Side-chain changes in a minibinder against a glutaredoxin domain-containing protein

The target is a glutaredoxin domain-containing protein, possibly just one domain of it, with this sequence: MLVEVYTPKDVPCHKCAVTKSRLEKAGVSFSEIVVDDELAAVLRSEGFSSFPVVKVDMGDGATWSWCDFRFENIRRLQDLFLKAA

The starting binder is a 79-residue helical minibinder: SREEELRSRIAVAFYIVKDELRREAKRNPRAGEVLEEVKALERAGVTAENFYKALRVMKRNGVLVELADFLAEVLDAIQ

In silico complex, binder last:
């Protein structure tokens, strides 16, 4: 299971900070991807309207994602990490 | 400024709490009542004091208690 957190370049993002902090507290490993203008346009074209964008690849072809701070989704990731352990 | 940064973080914290309460209210009417109390506290002032009161309202009513504990820790760490 691979978790990527997309955060804006050179722009304060308090929801990004809170999301990363909660993922760390939950023991969920993630990679941070800093988003420049070009990548931001790609994310908008994919339907994401805010930061952070979180993308999860389950490793079997299943994917899911969200944007903004979503506490319930982070808890679901934590549960999946515990099951994978 | 430090004051502006703290207020900005508190504003985001209020937004997070309100957004999560709206989602919870779809399955728990008590969360809708708590949401209205939190909105009233936010209108009274975007301050750490009012935010901690909002977290206490959530915990007192058994609504999103884990989130409330987490956000209290986050806010404590930046003051």
């Amino acid at each position: 299971m691979l978790v990527e957190v997309y955060t804006p370049k050179d722009v304060p993002c308090h929801k990004c900070a809170v999301t990363k902090s909660r993922l760390e507290k939950a023991g969920v490993s993630f990679s941070e991807i800093v988003v420049d203008d070009e990548l931001a346009a790609v994310l908008r074209s994919e339907g994401f309207s805010s930061f952070p964008v979180v993308k999860v690849d389950m490793g079997d072809g299943a994917t899911w994602s969200w944007c903004d701070f979503r506490f319930e989704n982070i808890r679901r990731l934590q549960d999946l990490f515990l099951k994978a352990a | 400024s430090r004051e502006e940064e703290l207020r900005s973080r508190i504003a985001v914290a209020f937004y997070i709490v309100k957004d999560e309460l709206r989602r919870e209210a779809k399955r728990n009417p008590r969360a809708g009542e708590v949401l209205e109390e939190v909105k009233a506290l936010e209108r009274a002032g975007v301050t750490a004091e009012n935010f901690y009161k909002a977290l206490r309202v959530m915990k007192r009513n058994g609504v999103l208690v884990e989130l409330a504990d987490f956000l209290a820790e986050v806010l404590d760490a930046i003051q």

The site on the target includes the helical residues His14, Lys15, Val18, Ser21, Arg22 and Lys25, the loop residues Asp68, Phe69 and Arg70, and a further helical stretch with Phe71, Glu72 and Arg75. The binder meets it with helices 1 and 4.

Every structure and binding outcome here is computed, not measured. Each round makes a change to the parent, meaning the best design so far, and compares the variant with it.

Q: Is the Arg9Phe variant predicted to enhance binding to the target?

A: No, predicted binding is about the same. Binder Arg9 in helix 1 rests against target His14, whereas the phenylalanine only grazes His14 and Val18. Binder Tyr15 also loses its hydrogen bond to target Asp68, with no evident net cost. The starting design remains the parent.

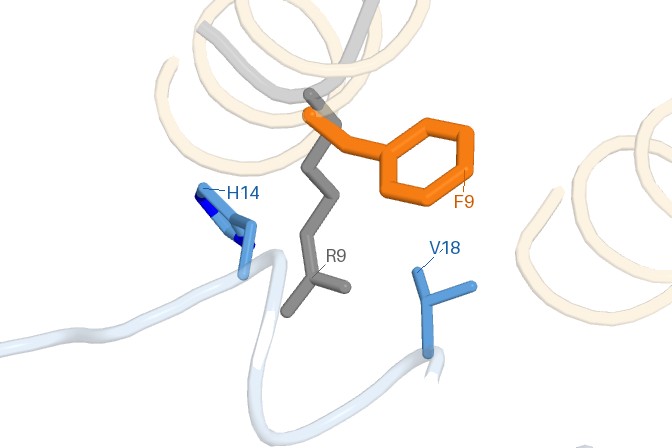
Arg9Phe beside target His14 and Val18, with the old side chain in gray, the new one in orange and target residues in blue. Each close-up shows one of several predicted models, with close polar atoms joined by dashes; a bond that most other predictions lack is treated as absent in the text.

Q: Should I expect Glu5Thr to leave binding intact, or change it?

A: Expect a large change for the worse. Binder Glu5 in helix 1 makes only glancing contact with target His14, yet the variant has no reliable modelled pose. So small a contact does not explain the loss. Glu5 stays.

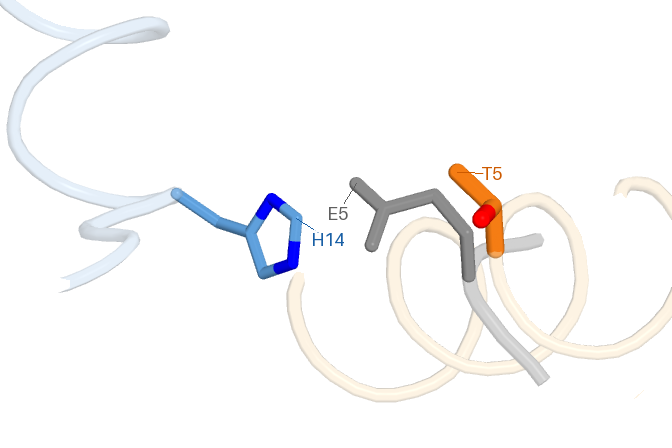
Glu5Thr beside target His14.

Q: Estimate whether Glu73Gln improves, impairs or maintains binding.

A: It is predicted to impair binding severely. Binder Glu73 in helix 4 forms a salt bridge with target Lys25, and the variant cannot be placed with confidence. Glutamine has nearly the same shape but no charge, which suggests that the charge is what matters. Glu73 is kept.

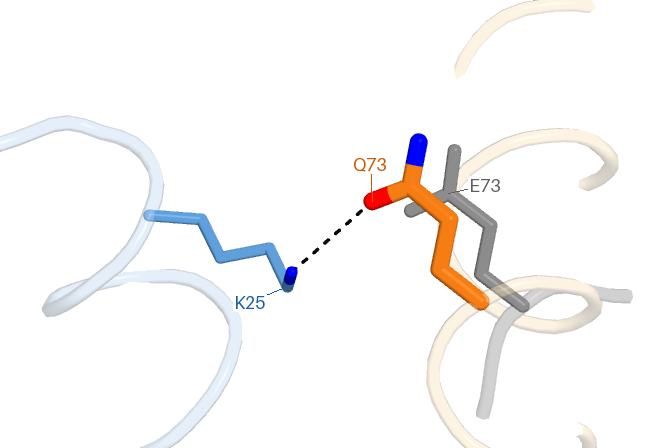
Glu73Gln beside target Lys25.

Q: Which tag fits Arg27Glu: better, worse or tie?

A: Worse, by prediction. Binder Arg27 in helix 1 makes a salt bridge with target Glu72. The variant's pose is uncertain, but reversing the charge probably turns that attraction into repulsion. The parent keeps its arginine.

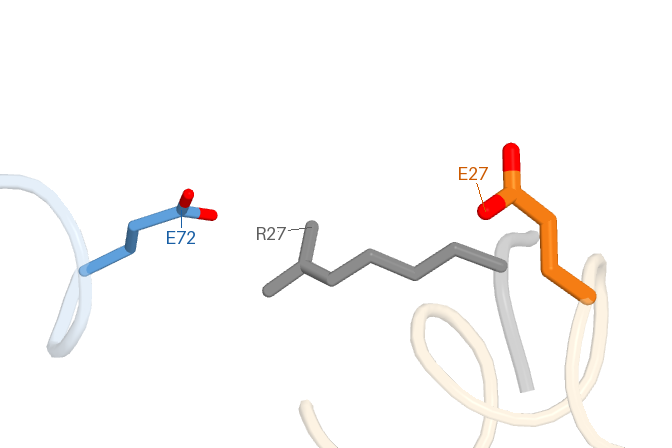
Arg27Glu beside target Glu72.

Q: Does Val12Asn enhance modelled binding?

A: No, it reduces modelled binding. Binder Val12 in helix 1 lies against target His14, and no dependable complex emerges with asparagine. A polar amide may fit against the ring less well than compact, branched valine does. The change is dropped.

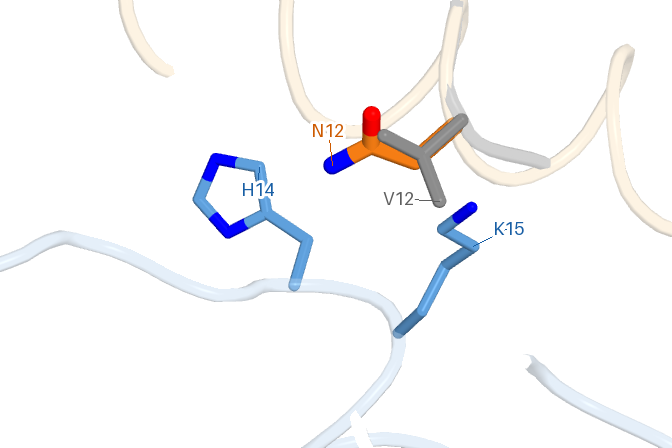
Val12Asn laid onto the parent's pose, with target His14 and Lys15.

Q: Should I expect Ser8Leu to preserve binding, or alter it?

A: Expect a change for the worse. Binder Ser8 in helix 1 hydrogen-bonds to target His14. Leucine is bulkier and its side chain cannot make that bond. Either feature could be responsible, since there is no trustworthy pose to inspect. The parent is unchanged.

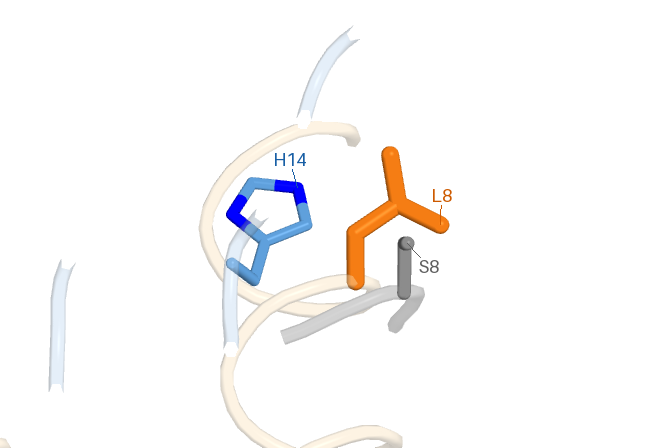
Ser8Leu beside target His14.

Q: Is Val12Gln likely to improve, impair or maintain binding?

A: The prediction is that it impairs binding. The change replaces the binder valine that sits against target His14 and leaves the binder's placement in doubt. Both amides lose here, so their shape or polarity may suit this spot poorly. The variant is set aside.

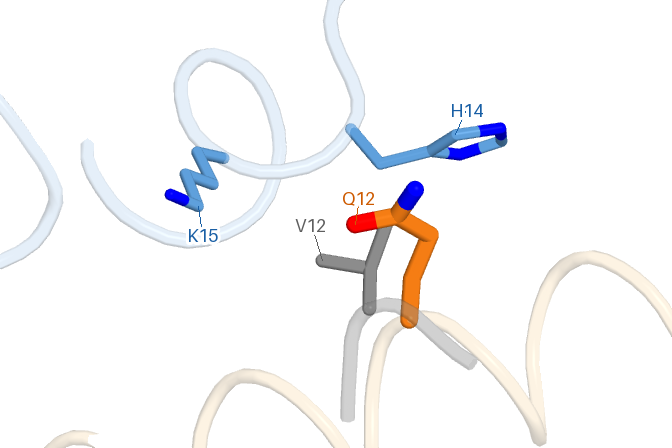
Val12Gln beside target His14 and Lys15.

Q: Tag the Ala13Leu variant as better, worse or a tie.

A: Better, by a large predicted margin. Binder Ala13 in helix 1 has no consistent contact with the target, while leucine just reaches target Val18. Binder Tyr15 loses its hydrogen bond to target Asp68. The larger nonpolar side chain may fill space beside the target's hydrophobic patch or steady the binder, though so light a contact hardly explains the size of the gain. This variant becomes the parent.

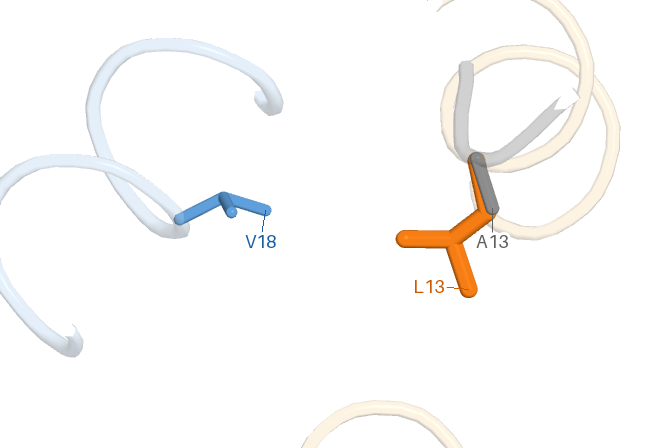
Ala13Leu beside target Val18.

Q: Does Glu66Tyr enhance computed binding?

A: No, computed binding falls sharply. Binder Glu66 in helix 4 forms salt bridges with target Arg22 and Arg75 and nestles against Phe71 and Arg75. The tyrosine variant has no convincing pose, plausibly because a bulky neutral ring cannot replace an acid between arginines. Glu66 stays.

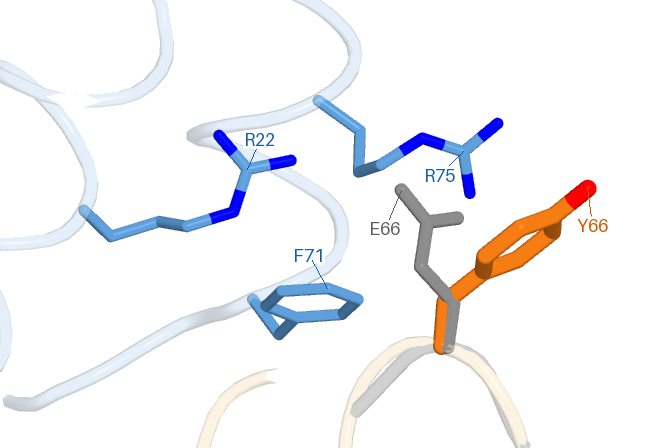
Glu66Tyr laid onto the parent's pose, with target Arg22, Phe71 and Arg75.

Q: Should I expect Leu67Val to leave binding intact, or change it?

A: Expect it to become much worse. Binder Leu67 in helix 4 fits against target Phe69 and Phe71, while the shorter valine keeps only Phe71. Hydrophobicity alone seems insufficient without the reach to span both rings, and valine's lower preference for helices may add to the cost. Leucine is retained.

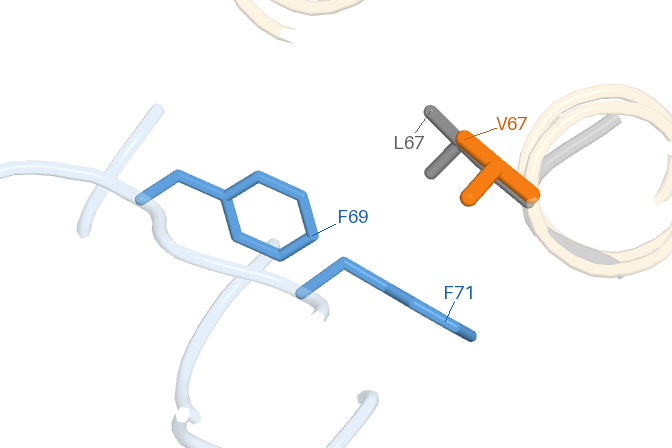
Leu67Val beside target Phe69 and Phe71.

Q: Estimate whether Arg9Ser improves, impairs or maintains binding.

A: It is expected to impair binding. Binder Arg9 leans on target His14, which serine only brushes. Phenylalanine also touched lightly but tied with the earlier parent, so side-chain size may matter more than charge or this contact alone. Arg9 remains.

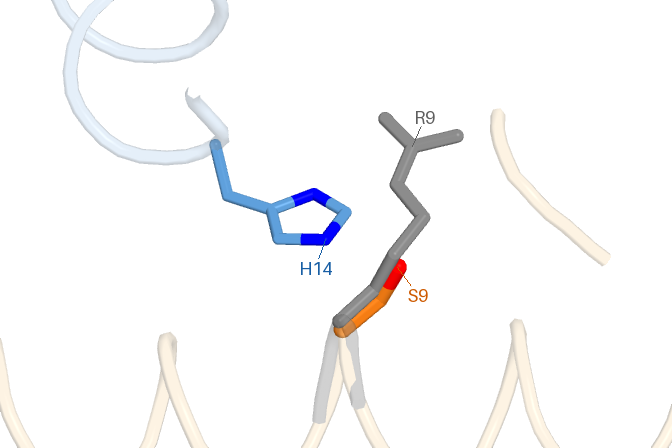
Arg9Ser beside target His14.

Q: Is Leu71Tyr better, worse or a tie?

A: Far worse in the prediction. Binder Leu71 in helix 4 only skims target Val18, and the variant settles into no reliable pose. That contact does not account for the loss, though a large ring with a hydroxyl might disturb the binder's own packing. The change is not kept.

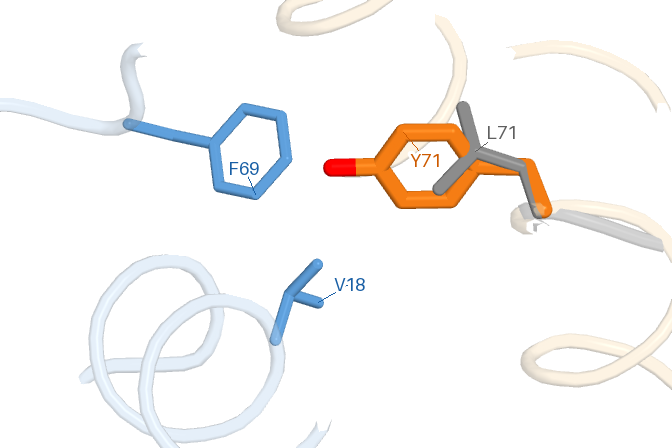
Leu71Tyr laid onto the parent's pose, with target Val18 and Phe69.

Q: Is Val12Thr predicted to enhance binding?

A: Yes, it enhances predicted binding. Binder Thr12 rests on target His14 as valine did, so the contacts offer no clear cause. Unlike asparagine and glutamine, which lost on the starting design, threonine adds polarity while keeping valine's branched shape. That combination may suit a ring that is both flat and polar. Val12Thr joins Ala13Leu in the parent.

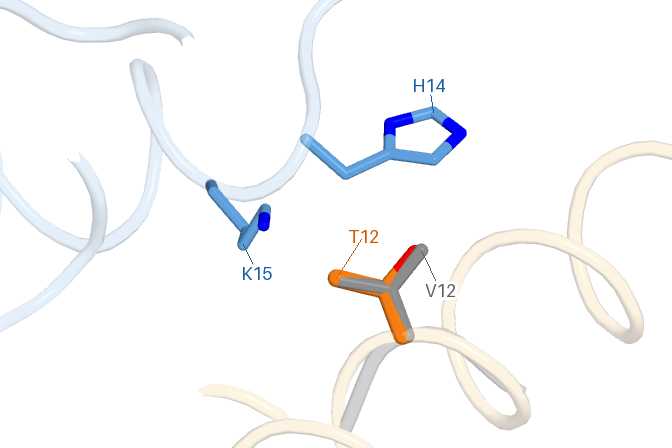
Val12Thr beside target His14 and Lys15.

Q: Should I expect Phe70Ala to preserve binding, or alter it?

A: Expect it to weaken binding. Binder Phe70 in helix 4 covers target Val18, Ser21, Arg22 and Lys25, whereas alanine meets Arg22 and Phe71. Target Arg22 switches its salt bridge from binder Glu66 to Glu73. Binder Val74 comes against target Val18, and binder Asp19 pairs with target Arg70. These adjustments apparently do not replace the ring's broad surface, and Phe70 stays.

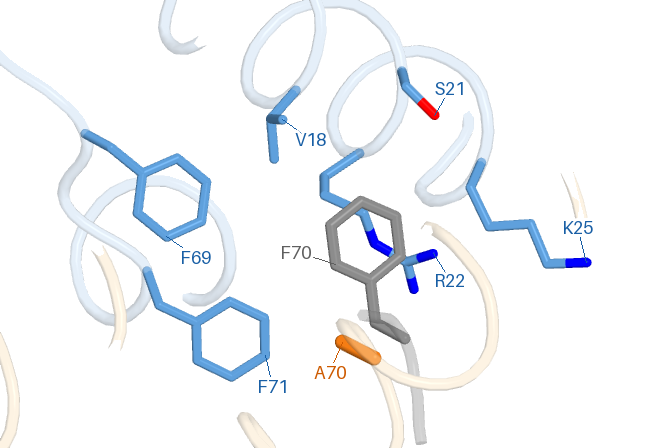
Phe70Ala among target Val18, Ser21, Arg22, Lys25, Phe69 and Phe71.

Q: Is Leu67Phe likely to improve, impair or maintain binding?

A: It greatly impairs modelled binding. The binder's new ring contacts target Phe69 and Phe71, as leucine does, and binder Asp19 gains a salt bridge with target Arg70, so the contacts leave the loss unexplained. Taken with the valine result, it suggests a space closely matched to leucine's size and shape. Leu67 is kept.

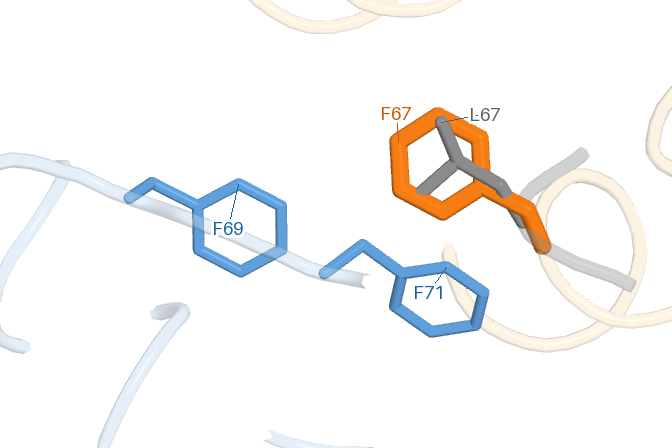
Leu67Phe beside target Phe69 and Phe71.

Q: Which tag fits Ser8Asn: better, worse or tie?

A: A predicted tie. The hydrogen bond from binder Ser8 to target His14 gives way to a faint touch. That bond therefore seems dispensable in this parent, and leucine's earlier loss may owe more to its bulk or nonpolar character. The parent keeps serine.

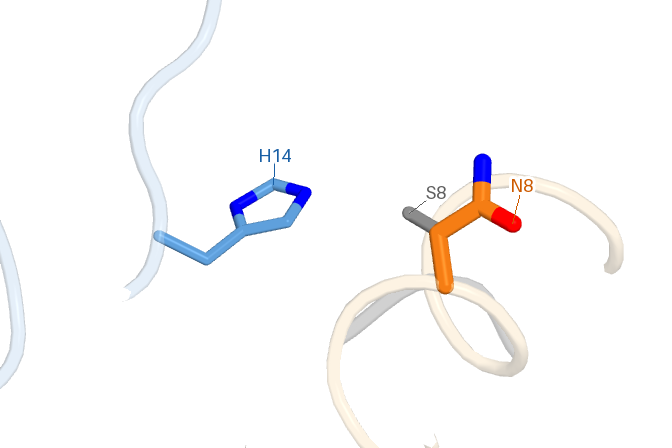
Ser8Asn beside target His14.

Q: Does Tyr15Glu enhance computed binding?

A: Yes, computed binding improves. Binder Tyr15 in helix 1 lies along target Lys15 and, in this parent, makes no hydrogen bond to target Asp68. Glutamate preserves the packing and adds a salt bridge to Lys15, and binder Asp19 now pairs with that lysine too. Matching the lysine's positive charge is the likely benefit. The change is carried forward.

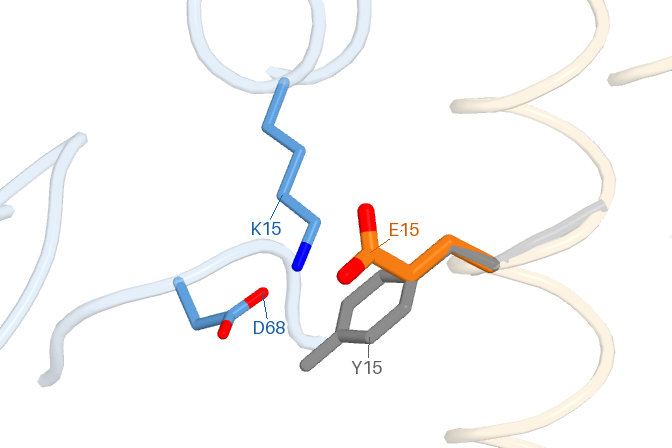
Tyr15Glu beside target Lys15 and Asp68.

The best design overall is Val12Thr + Ala13Leu + Tyr15Glu. It has a confidently modelled interface and is predicted to bind far better than the start. Its sequence is: SREEELRSRIATLFEIVKDELRREAKRNPRAGEVLEEVKALERAGVTAENFYKALRVMKRNGVLVELADFLAEVLDAIQ

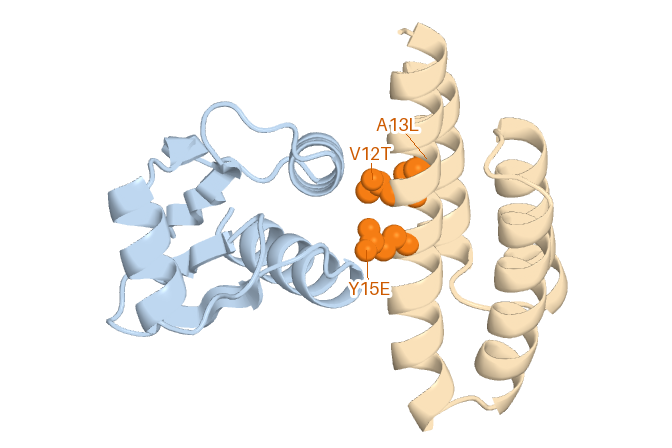
The whole final complex, with the target in pale blue, the binder in pale orange and the side chains of Val12Thr + Ala13Leu + Tyr15Glu as orange spheres.

Against this target, the predictions favor a closely fitted hydrophobic center bordered by complementary charges. At the center, binder Leu67 spans target Phe69 and Phe71, and binder Phe70 spreads a broad ring over the target helix around Val18 and Arg22. Binder Ile16 also lies against target Val18 and Phe69, though no round tests it. Nearby, leucine is favored over alanine at binder position 13 and over tyrosine at 71.

Around that center, the predictions favor binder glutamates at 15, 66 and 73, facing target Lys15, the Arg22 and Arg75 pair, and Lys25 respectively, along with binder Arg27 opposite target Glu72. Near target His14, they favor a binder with a small polar residue at 8, a large one at 9 and a compact branched one at 12, preferably threonine. Binder Glu5 is also worth keeping, although the reason is unclear.

The predictions argue against neutralizing or reversing the binder's charges at 27, 66 and 73, putting leucine at 8 or an amide at 12, and cutting back the side chains at 9 or 70. At 67, they penalize heavily both the smaller and the larger hydrophobic substitute for leucine.